A phenylalanine displayed on a helix, with small polar residues and a leucine nearby, was the most distinctive feature of this binding site. The target was an HPt domain-containing protein from Pseudoalteromonas, and the binder was a nanobody. All structures here were predicted, and every verdict on binding came from scoring those models, with nothing measured.

Target sequence: MNTQPDELKTLNRSTIIDLVGDEPDKIKKFHSEFLAQAASVLKTIVKSFNINDFGELKSQAHFLKTSARAVGAERSAYFLETIEHYSLAKNKAAIKQVIIKLNSEFIAIKKELTNGE

Starting nanobody: QVQLVESGGGLVQAGGSLRLSCAASGSTSGLLVMGWYRQAPGKQRELVAAILENGVIFYGDFVKGRFTISRGNAKNTVYLQMNSLSVEDTAVYYCAAFVFDPSGRVKFYWGQGTQVTVSS

Backbone model:
């Protein structure tokens, strides 16, 4: 059964609770650290995309995907895995579209953290 | 299925050090996180340290630089170096492994735990 991105959560609280416990301040700290990491990695992904460095694209997407999974950012992990897949195929047009969706997903995460205040 | 084997617990004087070890075996493809949790009597289990497959490390706030998690060459072994121990660190320490399920879920496994007792 194929998992569709609409079926995935922007942030799955069960995952982060299993990691750090049901402590709201710790959860917010870990999600915020993920967003900071995500911003830095996205810049590297875009740079690698512009110079056709598909190896670095795949490597950076894998790195962030692991962090996304651990903190419960399920849809982000899906898009990052999709970037890995298209990087192996060197499908630049598809990678561009997924980068746009990934950026929108990071905005969605930030909104959830802000509204949870 | 993943099996976890812990070692290194015991009795130590306050201010002392211990090194815990944990080895994972079995179906370890998809291994996402390995780490250490602790539970003192009457308290909830809490994160001590975790290391992700990509090398990112998380520590519990109470660690305050006293403990260091590290990973063996094969990535199926983790260590916890515990320095400057105090009586508040007395607990059962559990190794844990989180494995990614292709359905998008994370499955986790626990060791049996190793007792750490810090005497004043």
């Amino acid at each position: 059964m194929n998992t569709q991105p609409d079926e995935l959560k922007t942030l799955n609280r069960s995952t982060i609770i299993d990691l750090v416990g049901d402590e709201p301040d710790k959860i917010k700290k870990f999600h915020s650290e993920f967003l900071a990491q995500a911003a830095s990695v996205l810049k590297t992904i875009v740079k690698s995309f512009n110079i056709n460095d598909f190896g670095e694209l795949k490597s950076q997407a894998h790195f962030l995907k692991t962090s996304a999974r651990a903190v419960g950012a399920e849809r982000s992990a899906y898009f990052l895995e999709t970037i890995e897949h298209y990087s192996l195929a060197k499908n630049k047009a598809a990678i561009k579209q997924v980068i746009i969706k990934l950026n929108s997903e990071f905005i969605a995460i930030k909104k959830e953290l802000t509204n949870g205040e | 299925q993943v099996q976890l084997v812990e070692s290194g617990g015991g009795l130590v004087q306050a201010g002392g050090s211990l090194r815990l070890s944990c080895a994972a075996s079995g179906s370890t493809s998809g291994l996402l996180v390995m780490g250490w949790y602790r539970q003192a009597p009457g308290k909830q289990r809490e994160l001590v340290a975790a290391i992700l497959e990509n090398g990112v490390i998380f520590y519990g706030d109470f660690v305050k630089g006293r403990f260091t998690i590290s990973r063996g060459n094969a990535k199926n072994t983790v260590y916890l170096q515990m320095n400057s121990l105090s009586v508040e660190d007395t607990a059962v320490y559990y190794c844990a492994a989180f494995v990614f399920d292709p359905s998008g879920r994370v499955k986790f496994y626990w060791g049996q735990g190793t007792q750490v007792t810090v005497s004043s």

Numbering ran sequentially along each chain and followed no antibody scheme. Each round mutated the current lead, the best nanobody so far, and was judged against it.

Round 1 changed Asn54 to Ser in CDR2 and Gly104 to Phe in CDR3. Asn54 had rested against the target's Phe63 and Thr66, hydrogen bonding to Ser67 and the Phe63 backbone, while Gly104 had no consistent partner. The pair was inferior by the score, and no reliable binding pose emerged. Serine may have been too short to keep those bonds, although the added ring could also have been responsible.

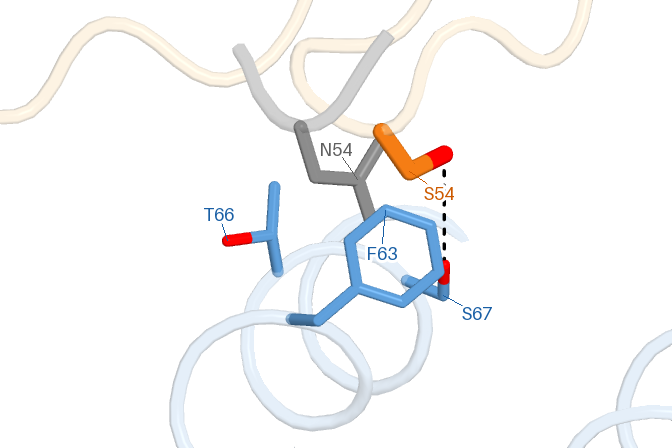
Asn54 to Ser, with the old side chain in gray, the new one in orange, and target Phe63, Thr66 and Ser67 in blue. Each close-up shows one of several predicted models, with close polar atoms joined by dashes; a bond that most other predictions lack is treated as absent in the text.

Round 2 took Val56, a CDR2 residue lying against target Phe63, to Leu. This was predicted to be tolerated, and the current lead stayed. Leucine met the same ring, apparently trading one hydrophobic contact for an equivalent one.

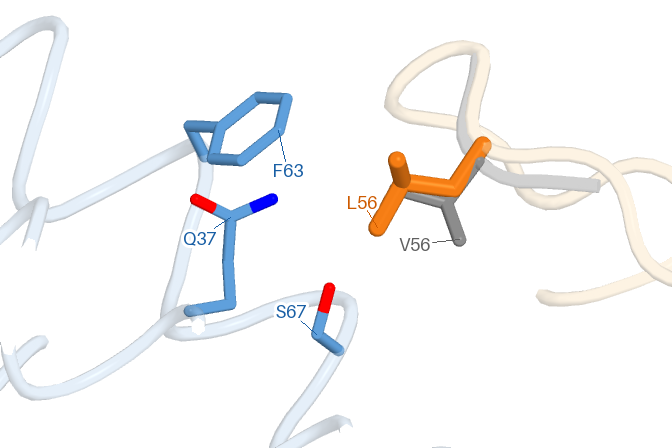
Val56 to Leu beside target Gln37, Phe63 and Ser67.

In round 3, Phe100 to Gln replaced a CDR3 ring that had leaned on target Arg69. The mutation was predicted to be damaging. The nanobody could not be placed with confidence, perhaps because a flexible amide offered arginine less surface than a flat ring.

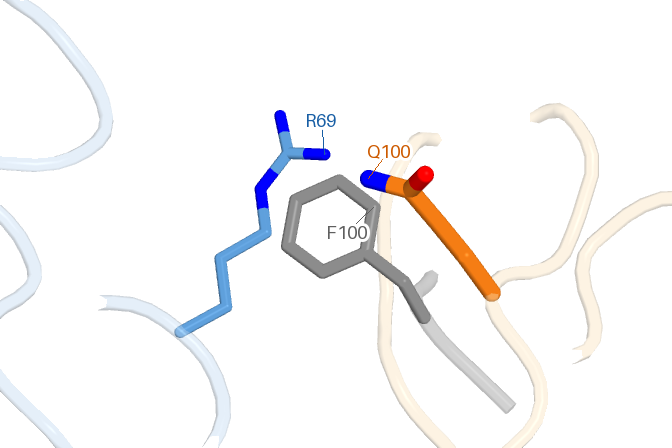
Phe100 to Gln, overlaid on the earlier pose, with target Arg69.

Round 4 changed Glu53 to Thr in CDR2, where glutamate had hydrogen bonded to target His62 and Thr66. The variant was superior by the score and became the current lead. Threonine only grazed Thr66, while the binder's Leu32 gained contact with target Ala70. Hydrogen bonds do not always repay the cost of confining a long, charged side chain, which may have applied here.

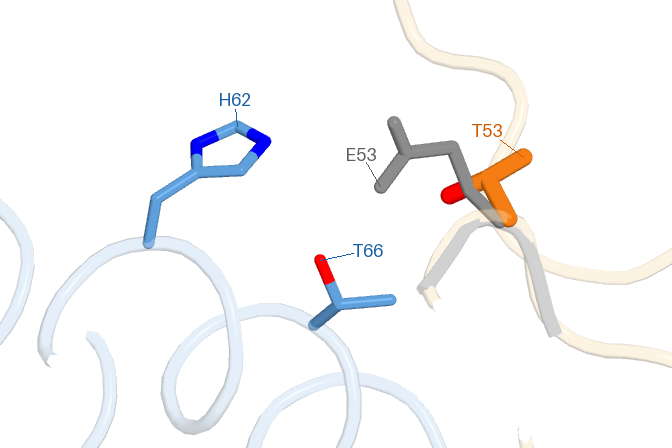
Glu53 to Thr near target His62 and Thr66.

Round 5 applied Val56 to Leu to this new background, in which valine still touched target Phe63. By the score, the result was inferior. Leucine now left the ring and merely brushed target Gln37 and Ser67, suggesting that its fit depended on the rest of the loop.

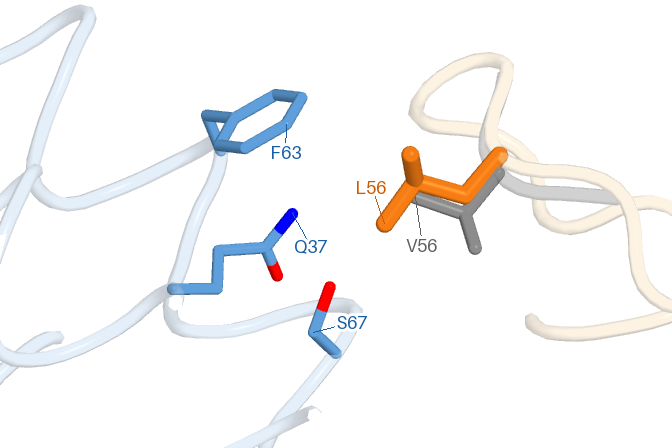
Val56 to Leu among target Gln37, Phe63 and Ser67.

Round 6 tried Phe100 to Leu at the contact with target Arg69, and this was predicted to be damaging. Leucine still reached the arginine, but the binder's Leu32 lost target Thr66 and Ala70. The ring may have helped seat the neighbouring loop.

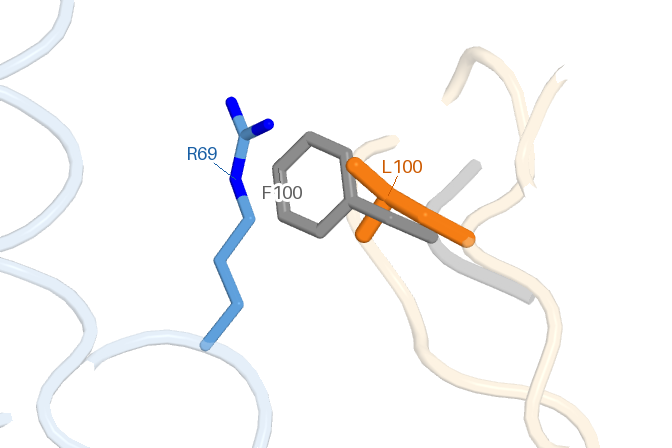
Phe100 to Leu beside target Arg69.

Round 7 combined Thr53 to Ala with Val106 to Ile in CDR3. Threonine had lightly touched target Thr66, and valine had skimmed target Thr15 and Arg69. The combination was far inferior by the score and gave no dependable pose, so contacts could not apportion the blame.

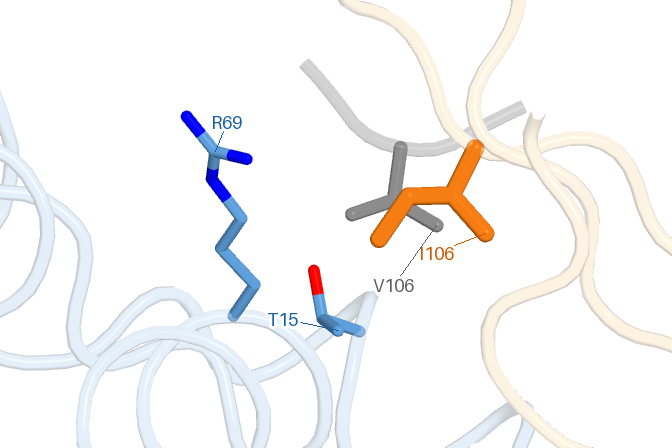
Val106 to Ile with target Thr15 and Arg69.

In round 8, Phe98 to Leu and Phe100 to Glu replaced two CDR3 rings, the first lying against target Asp18 and Leu19, the second against Arg69. Together they were predicted to be severely damaging, and the pose became uncertain. Offering arginine an opposite charge was apparently no guarantee of a useful salt bridge.

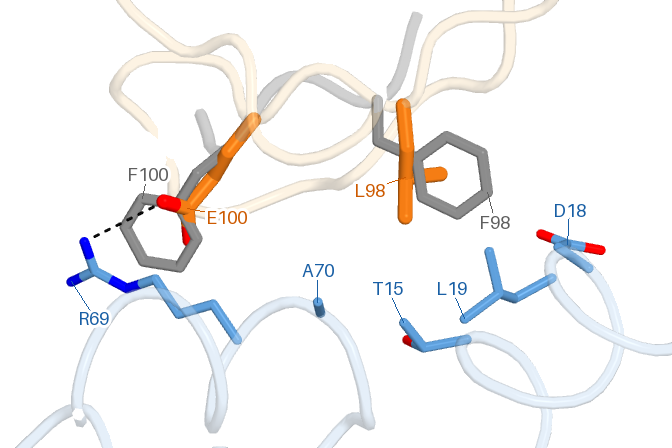
Phe98 to Leu and Phe100 to Glu with target Thr15, Asp18, Leu19, Arg69 and Ala70.

Round 9 made Val106 to Ile alone, at the faint contact with target Thr15 and Arg69. It was inferior by the score, though the unchanged contacts did not explain why. The larger drop in round 7 suggested that alanine at position 53 had carried its own cost.

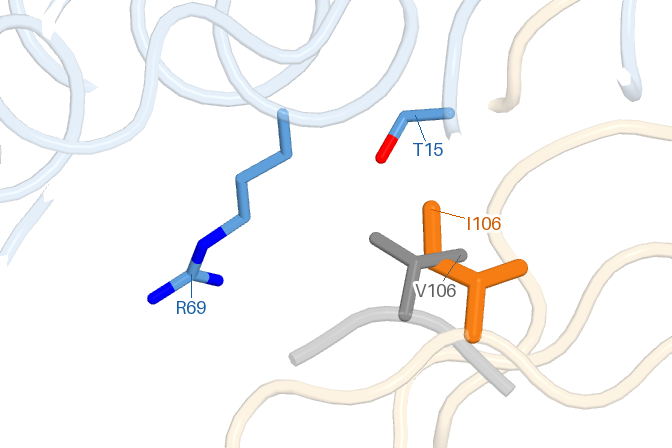
Val106 to Ile near target Thr15 and Arg69.

Round 10 paired Ala50 to Phe in CDR2 with Phe100 to Tyr. Alanine had scarcely reached target Leu19, and Phe100 had lain against target Arg69. The pair was predicted to be tolerated and was not carried forward. Phe50 met target Leu19, Val20 and Phe30, while tyrosine kept Arg69. Either the added contacts brought little, or the two mutations offset each other.

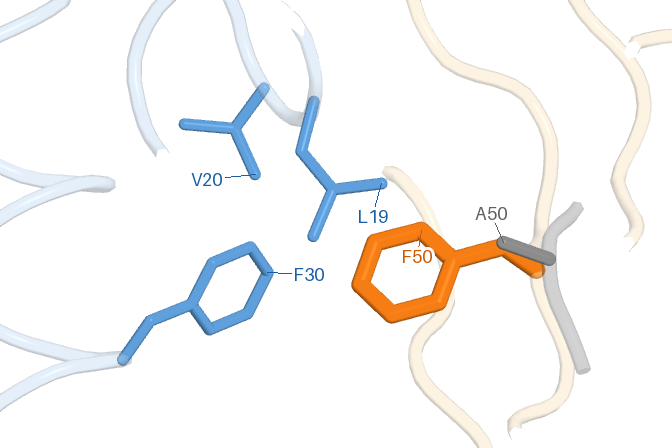
Ala50 to Phe with target Leu19, Val20 and Phe30.

Round 11 changed Phe58 to Leu in CDR2 and Phe98 to Gln. The first ring had touched target Phe30, and the second Asp18 and Leu19. Far superior by the score, this variant became the current lead. Leu58 contacted both Leu19 and Phe30, and Gln98 settled against target Ala70, hydrogen bonding to its backbone. The binder's Val33 and Phe108 picked up target Leu19, while its Leu32 lost Ala70. Shedding two bulky rings may have allowed a closer fit around Leu19.

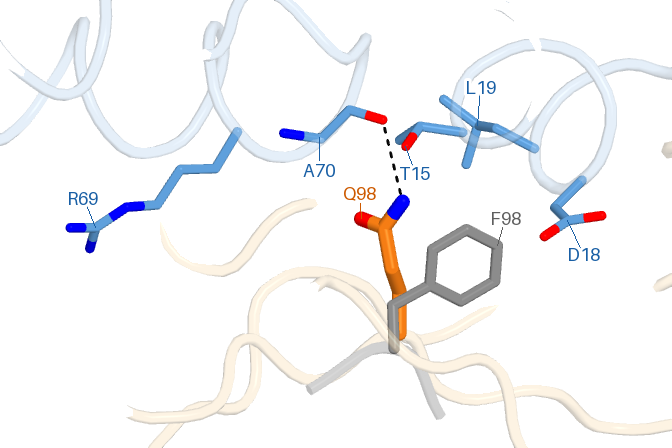
Phe98 to Gln among target Thr15, Asp18, Leu19, Arg69 and Ala70.

Round 12 brought Leu32 to Val in CDR1 and Leu52 to Asn in CDR2. Leu32 had covered target Thr66 and Arg69, and Leu52 target Ser67 and Ala70. The change was predicted to be highly damaging, with no trustworthy pose. Lost nonpolar surface against this helix was a plausible cause, though neither mutation was tested alone.

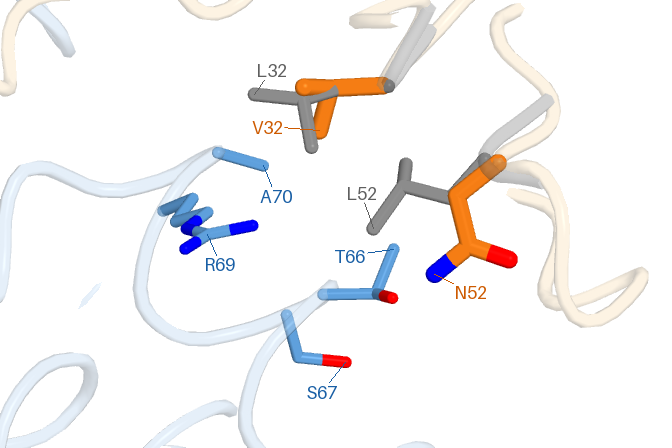
Leu32 to Val and Leu52 to Asn with target Thr66, Ser67, Arg69 and Ala70.

Round 13 joined Thr53 to Ser, at the light contact with target Thr66, with Phe100 to Leu, at target Arg69. By the score it was far inferior. Both contacts survived, but the binder's Gln98 no longer nestled against target Ala70, and its Val106 lost target Thr15. As in round 6, losing the ring may have unsettled other positions, with serine's share unknown.

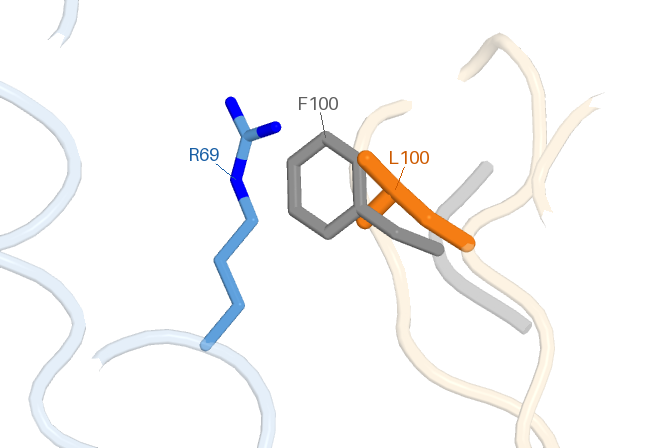
Phe100 to Leu next to target Arg69.

Round 14 returned Leu58, which spanned target Leu19 and Phe30, to Phe. The reversal was inferior by the score. The ring touched only Phe30, so leucine probably helped by reaching both partners. This loss was smaller than the gain in round 11, hinting that Gln98 had contributed too.

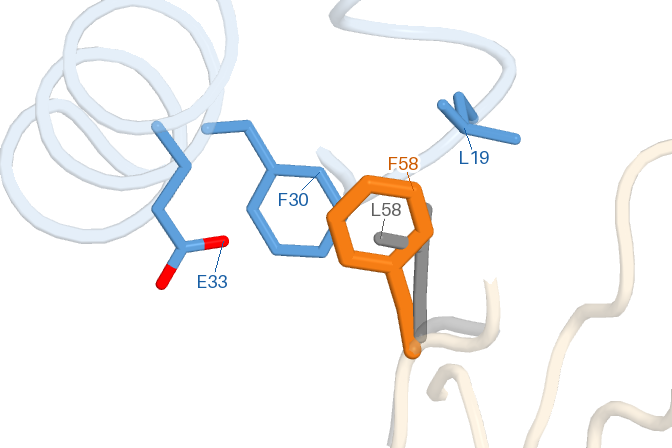
Leu58 to Phe with target Leu19, Phe30 and Glu33.

In round 15, Val106 to Leu altered a side chain that now rested on target Thr15. It was predicted to be strongly damaging, and no convincing pose remained. Since isoleucine had also fallen short, there may have been little room beyond valine's size.

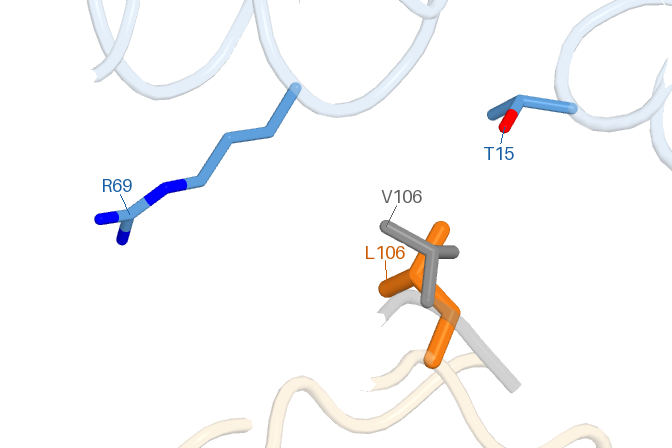
Val106 to Leu beside target Thr15 and Arg69.

Round 16 changed Asn54 to Tyr, where asparagine still touched target Thr66 and bonded to Ser67 and the Phe63 backbone. The variant was far inferior by the score and could not be reliably positioned. A large ring probably could not reproduce the compact amide's hydrogen bonds.

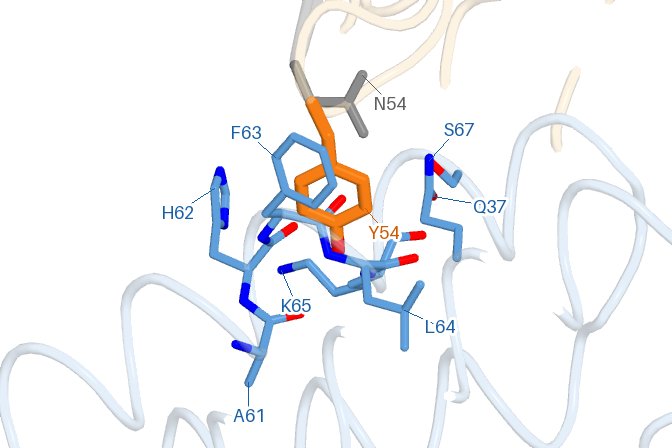
Asn54 to Tyr, overlaid on the earlier pose, with target residues including His62, Phe63 and Ser67.

Round 17 took Leu32, lying against target Thr66 and Arg69, to Asn. This was predicted to be advantageous and was kept. Asparagine gave up Arg69 but stayed against Thr66 and hydrogen bonded to its backbone, while the binder's Val33 moved from target Leu19 to Ala70. A directional bond may have located the loop better than nonpolar contact alone.

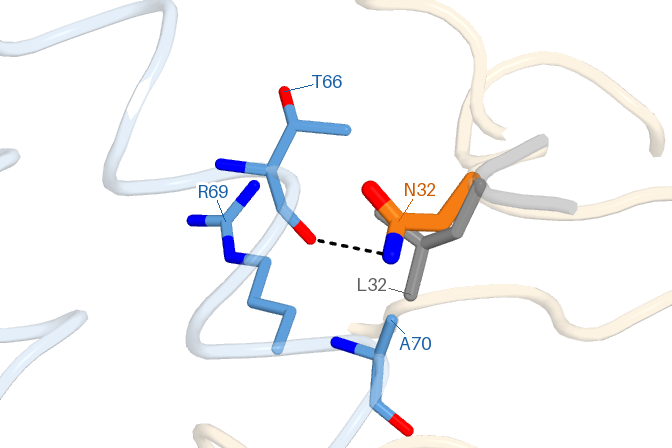
Leu32 to Asn with target Thr66, Arg69 and Ala70.

The best design overall carried Leu32 to Asn, Glu53 to Thr, Phe58 to Leu and Phe98 to Gln. It was far superior to the start by the score, and its interface was predicted with confidence.

Final nanobody: QVQLVESGGGLVQAGGSLRLSCAASGSTSGLNVMGWYRQAPGKQRELVAAILTNGVILYGDFVKGRFTISRGNAKNTVYLQMNSLSVEDTAVYYCAAQVFDPSGRVKFYWGQGTQVTVSS

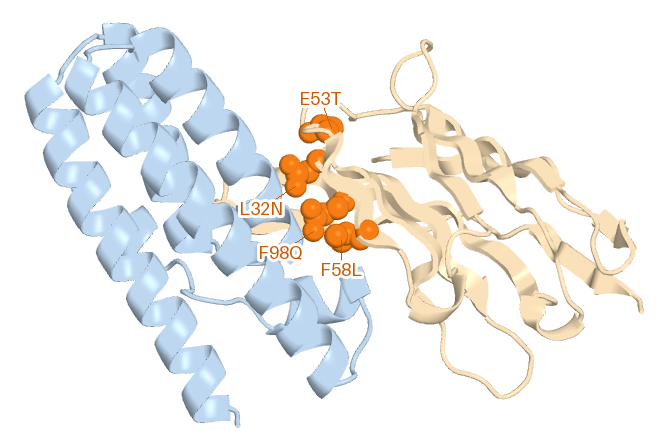
The final complex, with the target in pale blue, the nanobody in pale orange, and side chains differing from the start as orange spheres.

The predictions favored amides that could reach the target's helical backbone: Asn54 at Phe63, Asn32 at Thr66 and, less directly tested, Gln98 at Ala70. Around them, they preferred Leu58 across target Leu19 and Phe30, an aromatic ring at position 100 against target Arg69, threonine at 53, and compact valines at 56 and 106. The binder's Leu52 lay along target Thr66, Ser67 and Ala70. Its Tyr37 bonded to the target's Leu19 backbone, and its Asp61 and Arg105 formed salt bridges with target Lys29 and Glu74, although these three were never varied. The predictions weighed against enlarging binder positions 54, 56, 58 or 106, keeping glutamate at 53, and removing the ring at 100.